# Side-chain swaps in a minibinder against a bacterial DUF5318 protein

The target was a bacterial DUF5318 domain-containing protein.

Target sequence: MVDYSLARRATLQAVARGQVPLSDVCDAHPYLLRAAKFHGEPTNEPCPVCRKELLTRVSYTYGDALGEYNGRIKATRELEEMEHEIHEFRVYVVEVCQGCAWNHLALTFVLGHGRAPQRSGGRRRTRADQLTADG

Starting minibinder sequence: SNEEIVEERKERFKEIFRLFDYILFEGKEELKPELFKLMSDLYEEVEDFVKRNPKNEEGIKLLDYVYYLSHLVAILKKIFPQ

Here is the predicted structure of the unmutated complex.
């Protein structure tokens, strides 16, 4: 799990200081706003820019096992179902404000049932995967 | 054919998504210019395809996913500055 709260805070500080215009951070595409409206998960967190509306979270999915359906937006219930059906996939959670179009990556994590070939000996990782820092 | 064009663009979408994921999790900031170019090219080509083929459902679906991916890619500018 990777949390982007530090990057988010740095962005908001730059906006508050006038170093970054609102148009650069309140730039959610109309399709993202629509996806958040109809497929998003409501939160109790106020928008950090306009402070007039609560944020919505949209979850994108990606993984080799997802095939041509990569990048689809999924509700929490769907993610729970997919976790039991798919061995591994990534989730990208984006927060969106319907009022001012603020948007930012909130967190990323991996889901899946982990029943692919044995992790200790069933699958060699690629060179690119092995370039991850020992963490 | 239109099916062949859509399938070629779906493969590019998957490659862009893999590259985005690789940059994001492996910290490969040097690859960001390549990612941004690939994203821009695919966005324009899929958008043009849908304009010319407005009844092609697979093209329309792909355009939606390309829009969402373009937003995720743009967020890299906020996370890995310069």
């Amino acid at each position: 799990m990777v949390d982007y709260s530090l990057a988010r805070r740095a962005t908001l500080q730059a906006v508050a200081r006038g170093q970054v215009p609102l148009s650069d951070v309140c730039d959610a595409h109309p399709y993202l706003l629509r996806a958040a409206k109809f497929h998003g998960e409501p939160t109790n967190e106020p928008c950090p820019v306009c402070r007039k509306e609560l944020l919505t979270r949209v979850s994108y999915t990606y993984g080799d096992a997802l095939g041509e359906y990569n990048g689809r937006i999924k509700a929490t219930r769907e993610l729970e179902e997919m976790e039991h059906e798919i061995h591994e996939f990534r989730v990208y959670v984006v927060e969106v404000c319907q009022g001012c179009a603020w948007n930012h990556l909130a967190l990323t994590f991996v889901l899946g049932h982990g029943r692919a070939p044995q992790r200790s000996g069933g699958r060699r990782r690629t060179r690119a995967d092995q370039l991850t820092a020992d963490g | 054919s239109n099916e062949e064009i859509v399938e070629e663009r779906k493969e590019r979408f998957k490659e862009i998504f893999r590259l985005f994921d690789y940059i994001l999790f492996e910290g490969k900031e040097e690859l960001k210019p390549e990612l941004f170019k690939l994203m821009s090219d695919l966005y324009e080509e899929v958008e043009d395809f849908v304009k010319r083929n407005p009844k092609n459902e697979e093209g329309i679906k792909l355009l939606d996913y390309v829009y969402y991916l373009s937003h995720l890619v743009a967020i890299l500018k906020k996370i890995f500055p310069q």

All structures and binding effects described here were predicted, and none was measured.

1. With Y67->V, predicted binding held about steady. In the binder's third helix, Y67 had rested against target H29 and Y31, whereas the smaller valine reached only Y31. The binder shifted and its H71 also met target Y31, which may have made up for the loss. The starting design remained the parent sequence, the best so far and the basis for the next candidate.

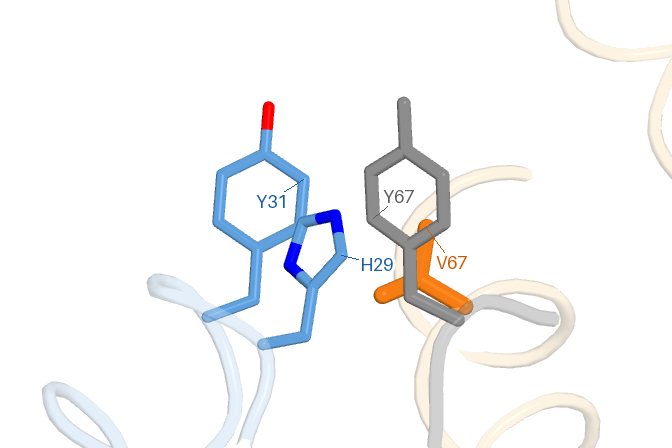
Y67->V beside target H29 and Y31, with the old side chain in gray, the new one in orange and target residues in blue. Dashes in these pictures mark polar contacts in a single prediction; the text goes by what most predictions agree on, which may be fewer bonds.

2. When K10->E was applied to the first helix, predicted binding went down. Binder K10 had made no consistent contact with the target, yet after the charge reversal the candidate could not be placed with confidence. The contacts did not explain this result, and lysine was kept.

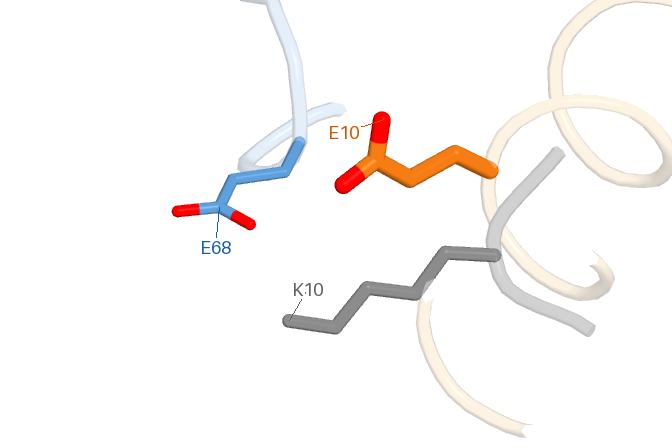
K10->E near target E68, with the candidate laid onto the pose of the parent sequence.

3. The L72->R candidate was compared with the parent sequence, and its predicted binding was worse. In the third helix, L72 had lain against the rings of target Y60 and Y92. Arginine gave no reliable pose, plausibly because a long, charged side chain suited this largely nonpolar patch poorly. Leucine stayed.

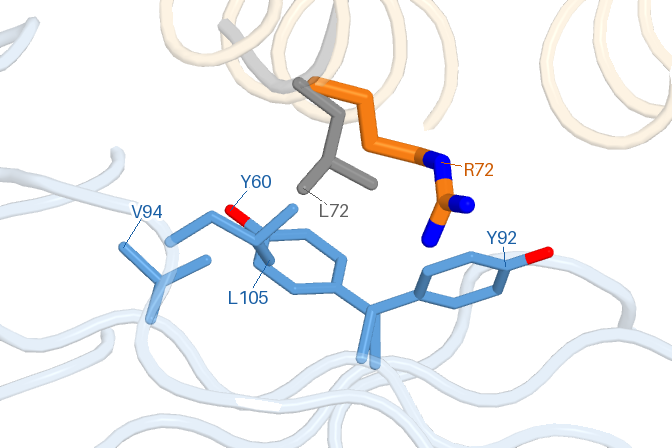
L72->R overlaid on the pose of the parent sequence, among target Y60, Y92, V94 and L105.

4. With E26->P in the first helix, computed binding was essentially unchanged. Neither side chain held a steady contact with the target, but the pose moved. Binder R18 gained a backbone hydrogen bond with target Y62, and binder F25 reached target V110. Against this, binder F20 left target Y92, binder L24 left target L105, and binder E58 approached the like charge of target E68. These changes may have cancelled out, and the swap was not kept.

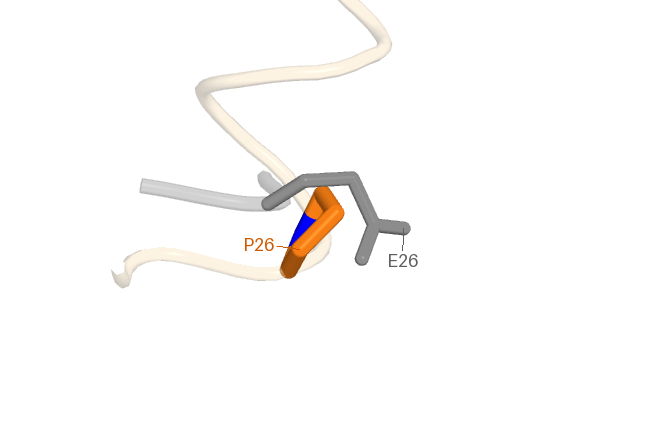
E26->P with the old binder laid onto the new pose and no target residue near enough to draw.

5. When I75->Q was introduced into the third helix, predicted binding rose sharply. Isoleucine had simply leaned on target H104 and L105. In a shifted pose, glutamine kept both contacts and added hydrogen bonds to target N103 and the backbone of L105. Its amide probably satisfied polar groups on this strand that a hydrocarbon could only cover. This candidate became the parent sequence.

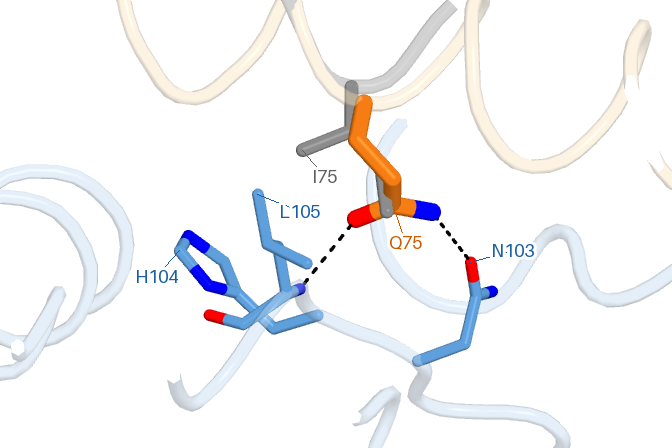
I75->Q alongside target N103, H104 and L105.

6. The candidate carrying R18->V and F20->S was judged far worse than the parent sequence in predicted binding. In the first helix, R18 had formed a salt bridge with target D64, and F20 had rested on target Y92. With both the charge and the ring removed, no dependable pose emerged. This comparison could not divide the loss between the swaps, and neither was kept.

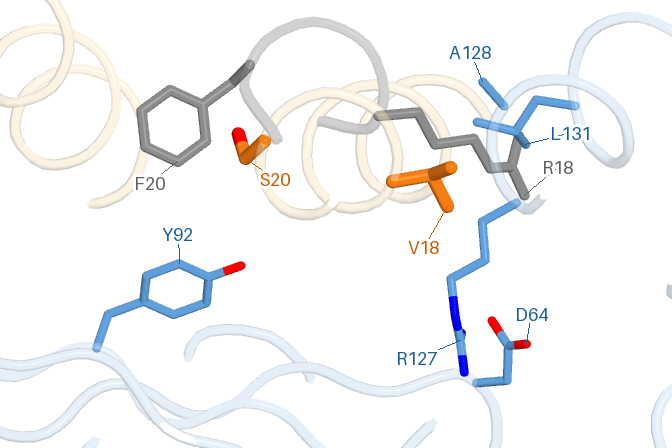
R18->V and F20->S with target D64, Y92, R127, A128 and L131.

7. With D21->W and Q75->N, modelled binding weakened greatly. Binder D21, in the first helix, had paired with target R90 and hydrogen-bonded to Y92, while binder Q75 had bonded to the target's N103 and L105 backbone. Tryptophan replaced a charge with bulk, and asparagine may have been too short to reach the strand. The pose was uncertain and neither swap was isolated, so these remained possibilities. Both were dropped.

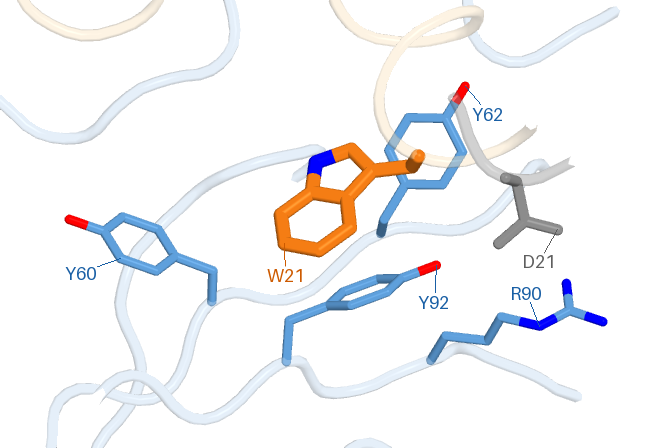
D21->W among target Y60, Y62, R90 and Y92.

8. When Y65->K was applied to the third helix, predicted binding went up. Tyrosine had lain against target R72 and hydrogen-bonded to it. Lysine instead bonded to the backbone of target loop residues E68 and N70. Its flexible chain and terminal ammonium group probably suited the carbonyl oxygens of this loop. K65 joined Q75 in the parent sequence.

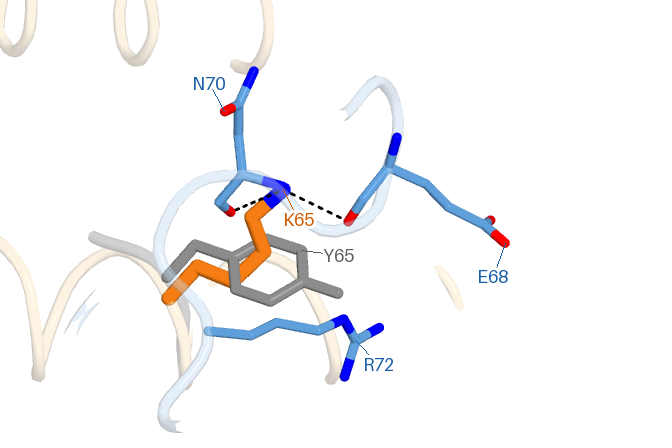
Y65->K near target E68, N70 and R72.

9. The candidate with R18->V alone was judged about equivalent to the parent sequence in predicted binding. Arginine had touched target Y62 and formed a salt bridge with target D64, whereas valine only grazed Y62. The bridge thus seemed dispensable, which pointed to F20->S as the likelier problem in candidate 6, although the parent sequence had since changed. R18 was retained.

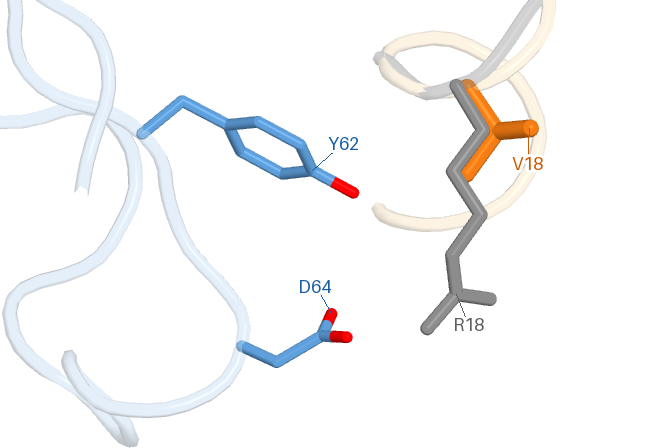
R18->V beside target Y62 and D64.

10. With K78->T, predicted binding weakened severely. Late in the third helix, K78 had formed a salt bridge with target D27, lain against V25 and H104, and hydrogen-bonded to the V25 backbone and to both the backbone and side chain of N103. Threonine touched only target T11, and binder Q75 lost contact with target V94. A short, neutral residue apparently could not serve this cluster of acceptors, and lysine stayed.

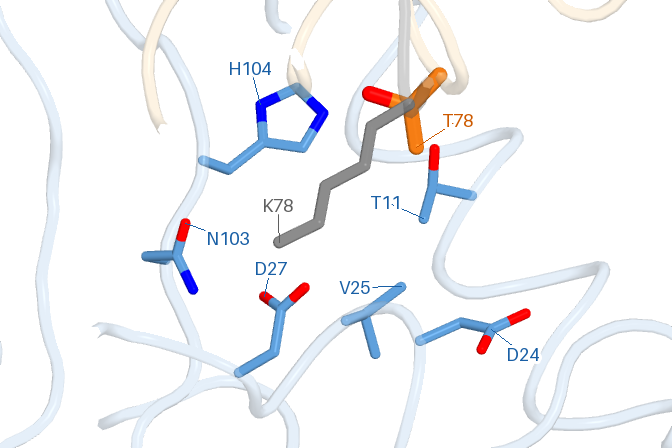
K78->T among target T11, D24, V25, D27, N103 and H104.

11. When F20->Y was made in the binder, computed binding fell. Both rings rested on target Y92, and the added hydroxyl gained no hydrogen bond to the target, while binder Q75 again lost target V94. An unsatisfied polar group may have been costly here, though the contacts offered little explanation. Phenylalanine was kept.

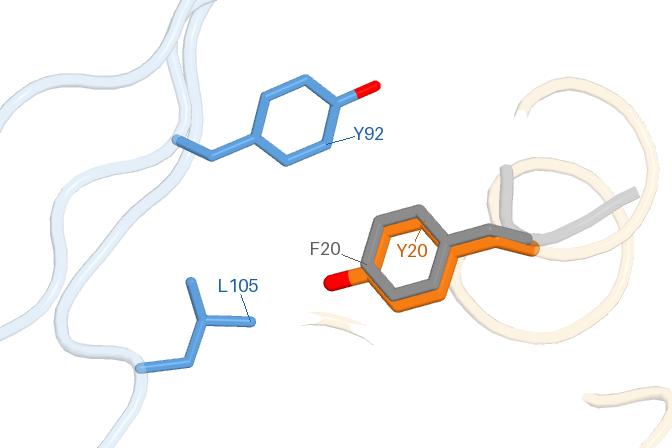
F20->Y next to target Y92 and L105.

12. The F25->Y candidate was set against the parent sequence, and its predicted binding was about the same. In the first helix, F25 had touched target R90, Y92 and T108. Tyrosine kept R90, lost Y92 and hydrogen-bonded to T108. Elsewhere, binder D64 met target Y31 and binder K65 met target R72. The hydroxyl was perhaps tolerated because it found a partner, but the swap was not carried forward.

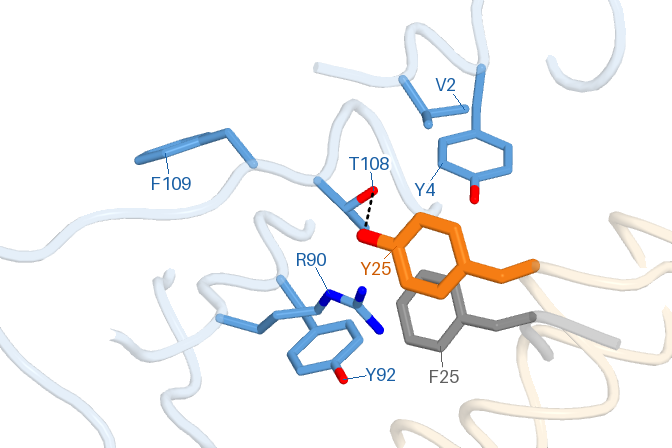
F25->Y with target V2, Y4, R90, Y92, T108 and F109.

13. With L24->F and Y67->F, predicted binding weakened greatly. In the first helix, F24 kept leucine's contacts with target Y4, Y92 and L105 and added T108, while binder F67 kept target Y31 and added H29. Binder F13 and L69 also reached target Y62, the latter with a backbone hydrogen bond, though binder Q75 lost target V94. These mostly richer contacts did not explain the loss. Crowding at position 24 was conceivable, but neither swap was tested alone, and both were discarded.

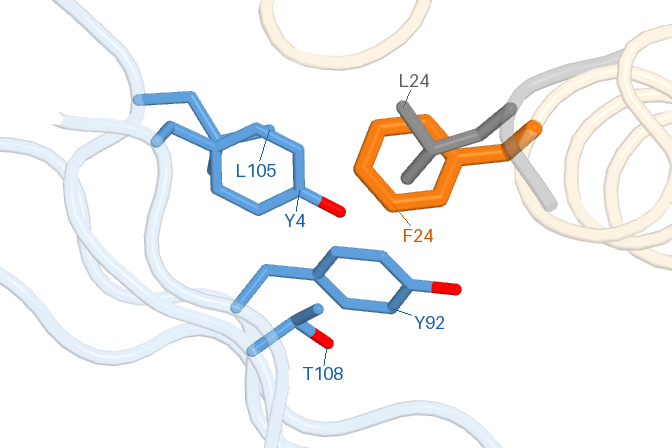
L24->F among target Y4, Y92, L105 and T108.

14. When Y68->N was applied to the third helix, predicted binding rose by a large margin. Tyrosine had lain against target A35, Y60 and I73. Asparagine kept the last two and hydrogen-bonded to the backbone of target G71. Binder H71 lost target H29, while binder F13 and L69 gained the same contacts with target Y62 as in candidate 13. Since those had also accompanied a loss, the fit of a compact amide against the target backbone seemed the better explanation. N68 entered the parent sequence.

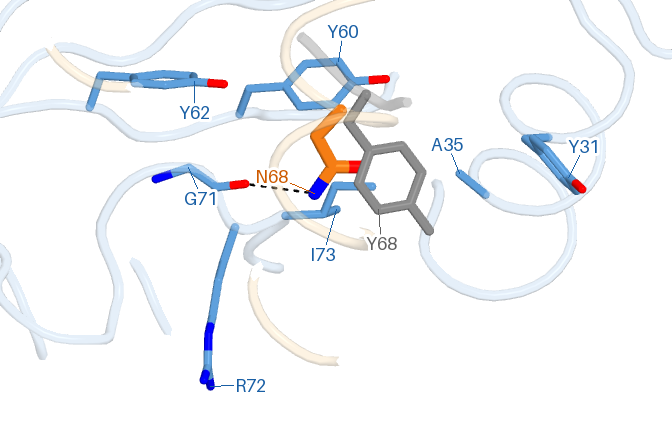
Y68->N with target Y31, A35, Y60, Y62, G71, R72 and I73.

15. The K78->W candidate was judged worse than the parent sequence in modelled binding. Tryptophan spread over target T11, V20, D24, V25 and H104 but made none of lysine's hydrogen bonds, and binder K77 took up a salt bridge with target D27. As with threonine, nonpolar contact apparently could not replace the polar network, even with a neighbouring charge to help. K78 was retained.

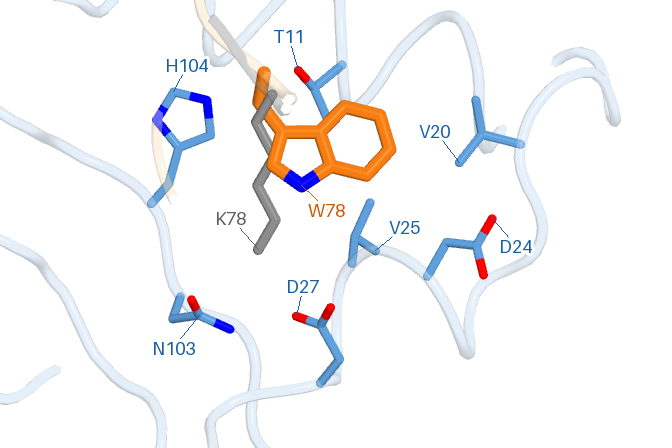
K78->W among target T11, V20, D24, V25, D27, N103 and H104.

16. With K65->Y, a return to the starting residue, predicted binding weakened. Tyrosine kept a hydrogen bond to the backbone of target E68 and regained its packing and hydrogen bond with R72, but gave up lysine's hold on N70. Binder F13 and L69 also lost target Y62. In agreement with candidate 8, fuller engagement of the loop backbone seemed preferable at this position, and lysine stayed.

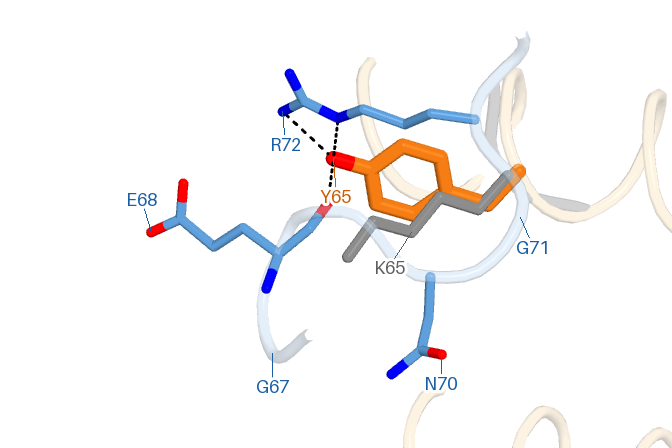
K65->Y near target G67, E68, N70, G71 and R72.

17. When D21->E and K61->D were applied together, predicted binding went up. In the parent sequence, binder D21 now held only its hydrogen bond to target Y92. The longer glutamate kept this bond and restored the salt bridge with target R90. In the third helix, K61 had made no lasting contact, whereas aspartate paired with target R72. The backbone hydrogen bond between binder L69 and target Y62 was lost. Either salt bridge or both could have supplied the gain, and the swaps were kept together.

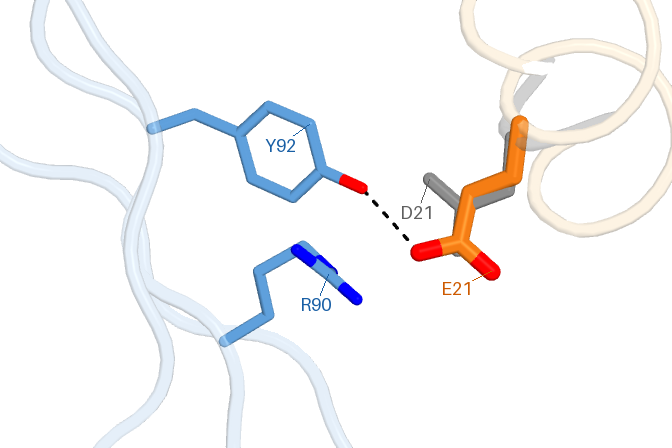
D21->E beside target R90 and Y92.

Candidate 17 was the best design overall, carrying D21->E, K61->D, Y65->K, Y68->N and I75->Q. Its predicted binding was far better than that of the starting design, and its interface was modelled with confidence.

Final minibinder sequence: SNEEIVEERKERFKEIFRLFEYILFEGKEELKPELFKLMSDLYEEVEDFVKRNPKNEEGIDLLDKVYNLSHLVAQLKKIFPQ

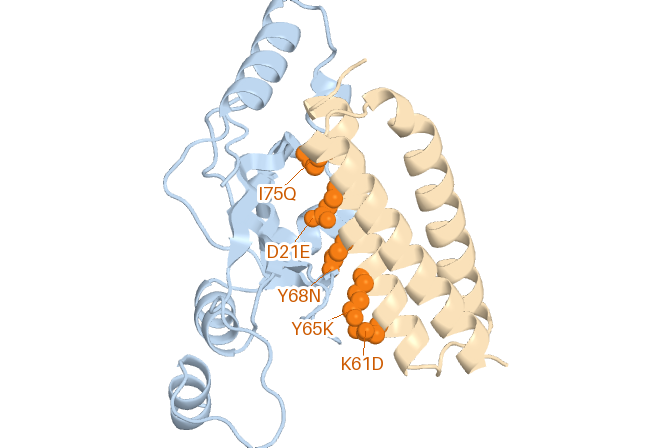
The whole final complex, with the target in pale blue, the binder in pale orange and side chains that differ from the start as orange spheres.

Taken together, the predictions favored a binder whose first and third helices combined a nonpolar centre with well-placed polar side chains. Binder F13, F17, F20, L24, F25, L69, L72 and I79 covered the surface formed by target Y4, Y60, Y62, Y92 and L105. The clearest predicted gains came from side chains that hydrogen-bonded to the target backbone: glutamine at binder position 75 for target L105, asparagine at 68 for target G71 and, less strongly, lysine at 65 for target E68 and N70. Lysine was also favored at binder position 78, where it linked target V25, D27 and N103. Glutamate at 21 and aspartate at 61, facing target R90 and R72, were favored as a pair.

Valine at binder position 18 or 67, tyrosine at 25 and proline at 26 made little computed difference. The predictions argued against glutamate at 10, tyrosine at 20 or 65, arginine at 72, and threonine or tryptophan at 78. They also disfavored the pairs R18->V with F20->S, D21->W with Q75->N, and L24->F with Y67->F. On the whole, they favored preserving the nonpolar centre and matching the target's backbone and charges over adding bulk.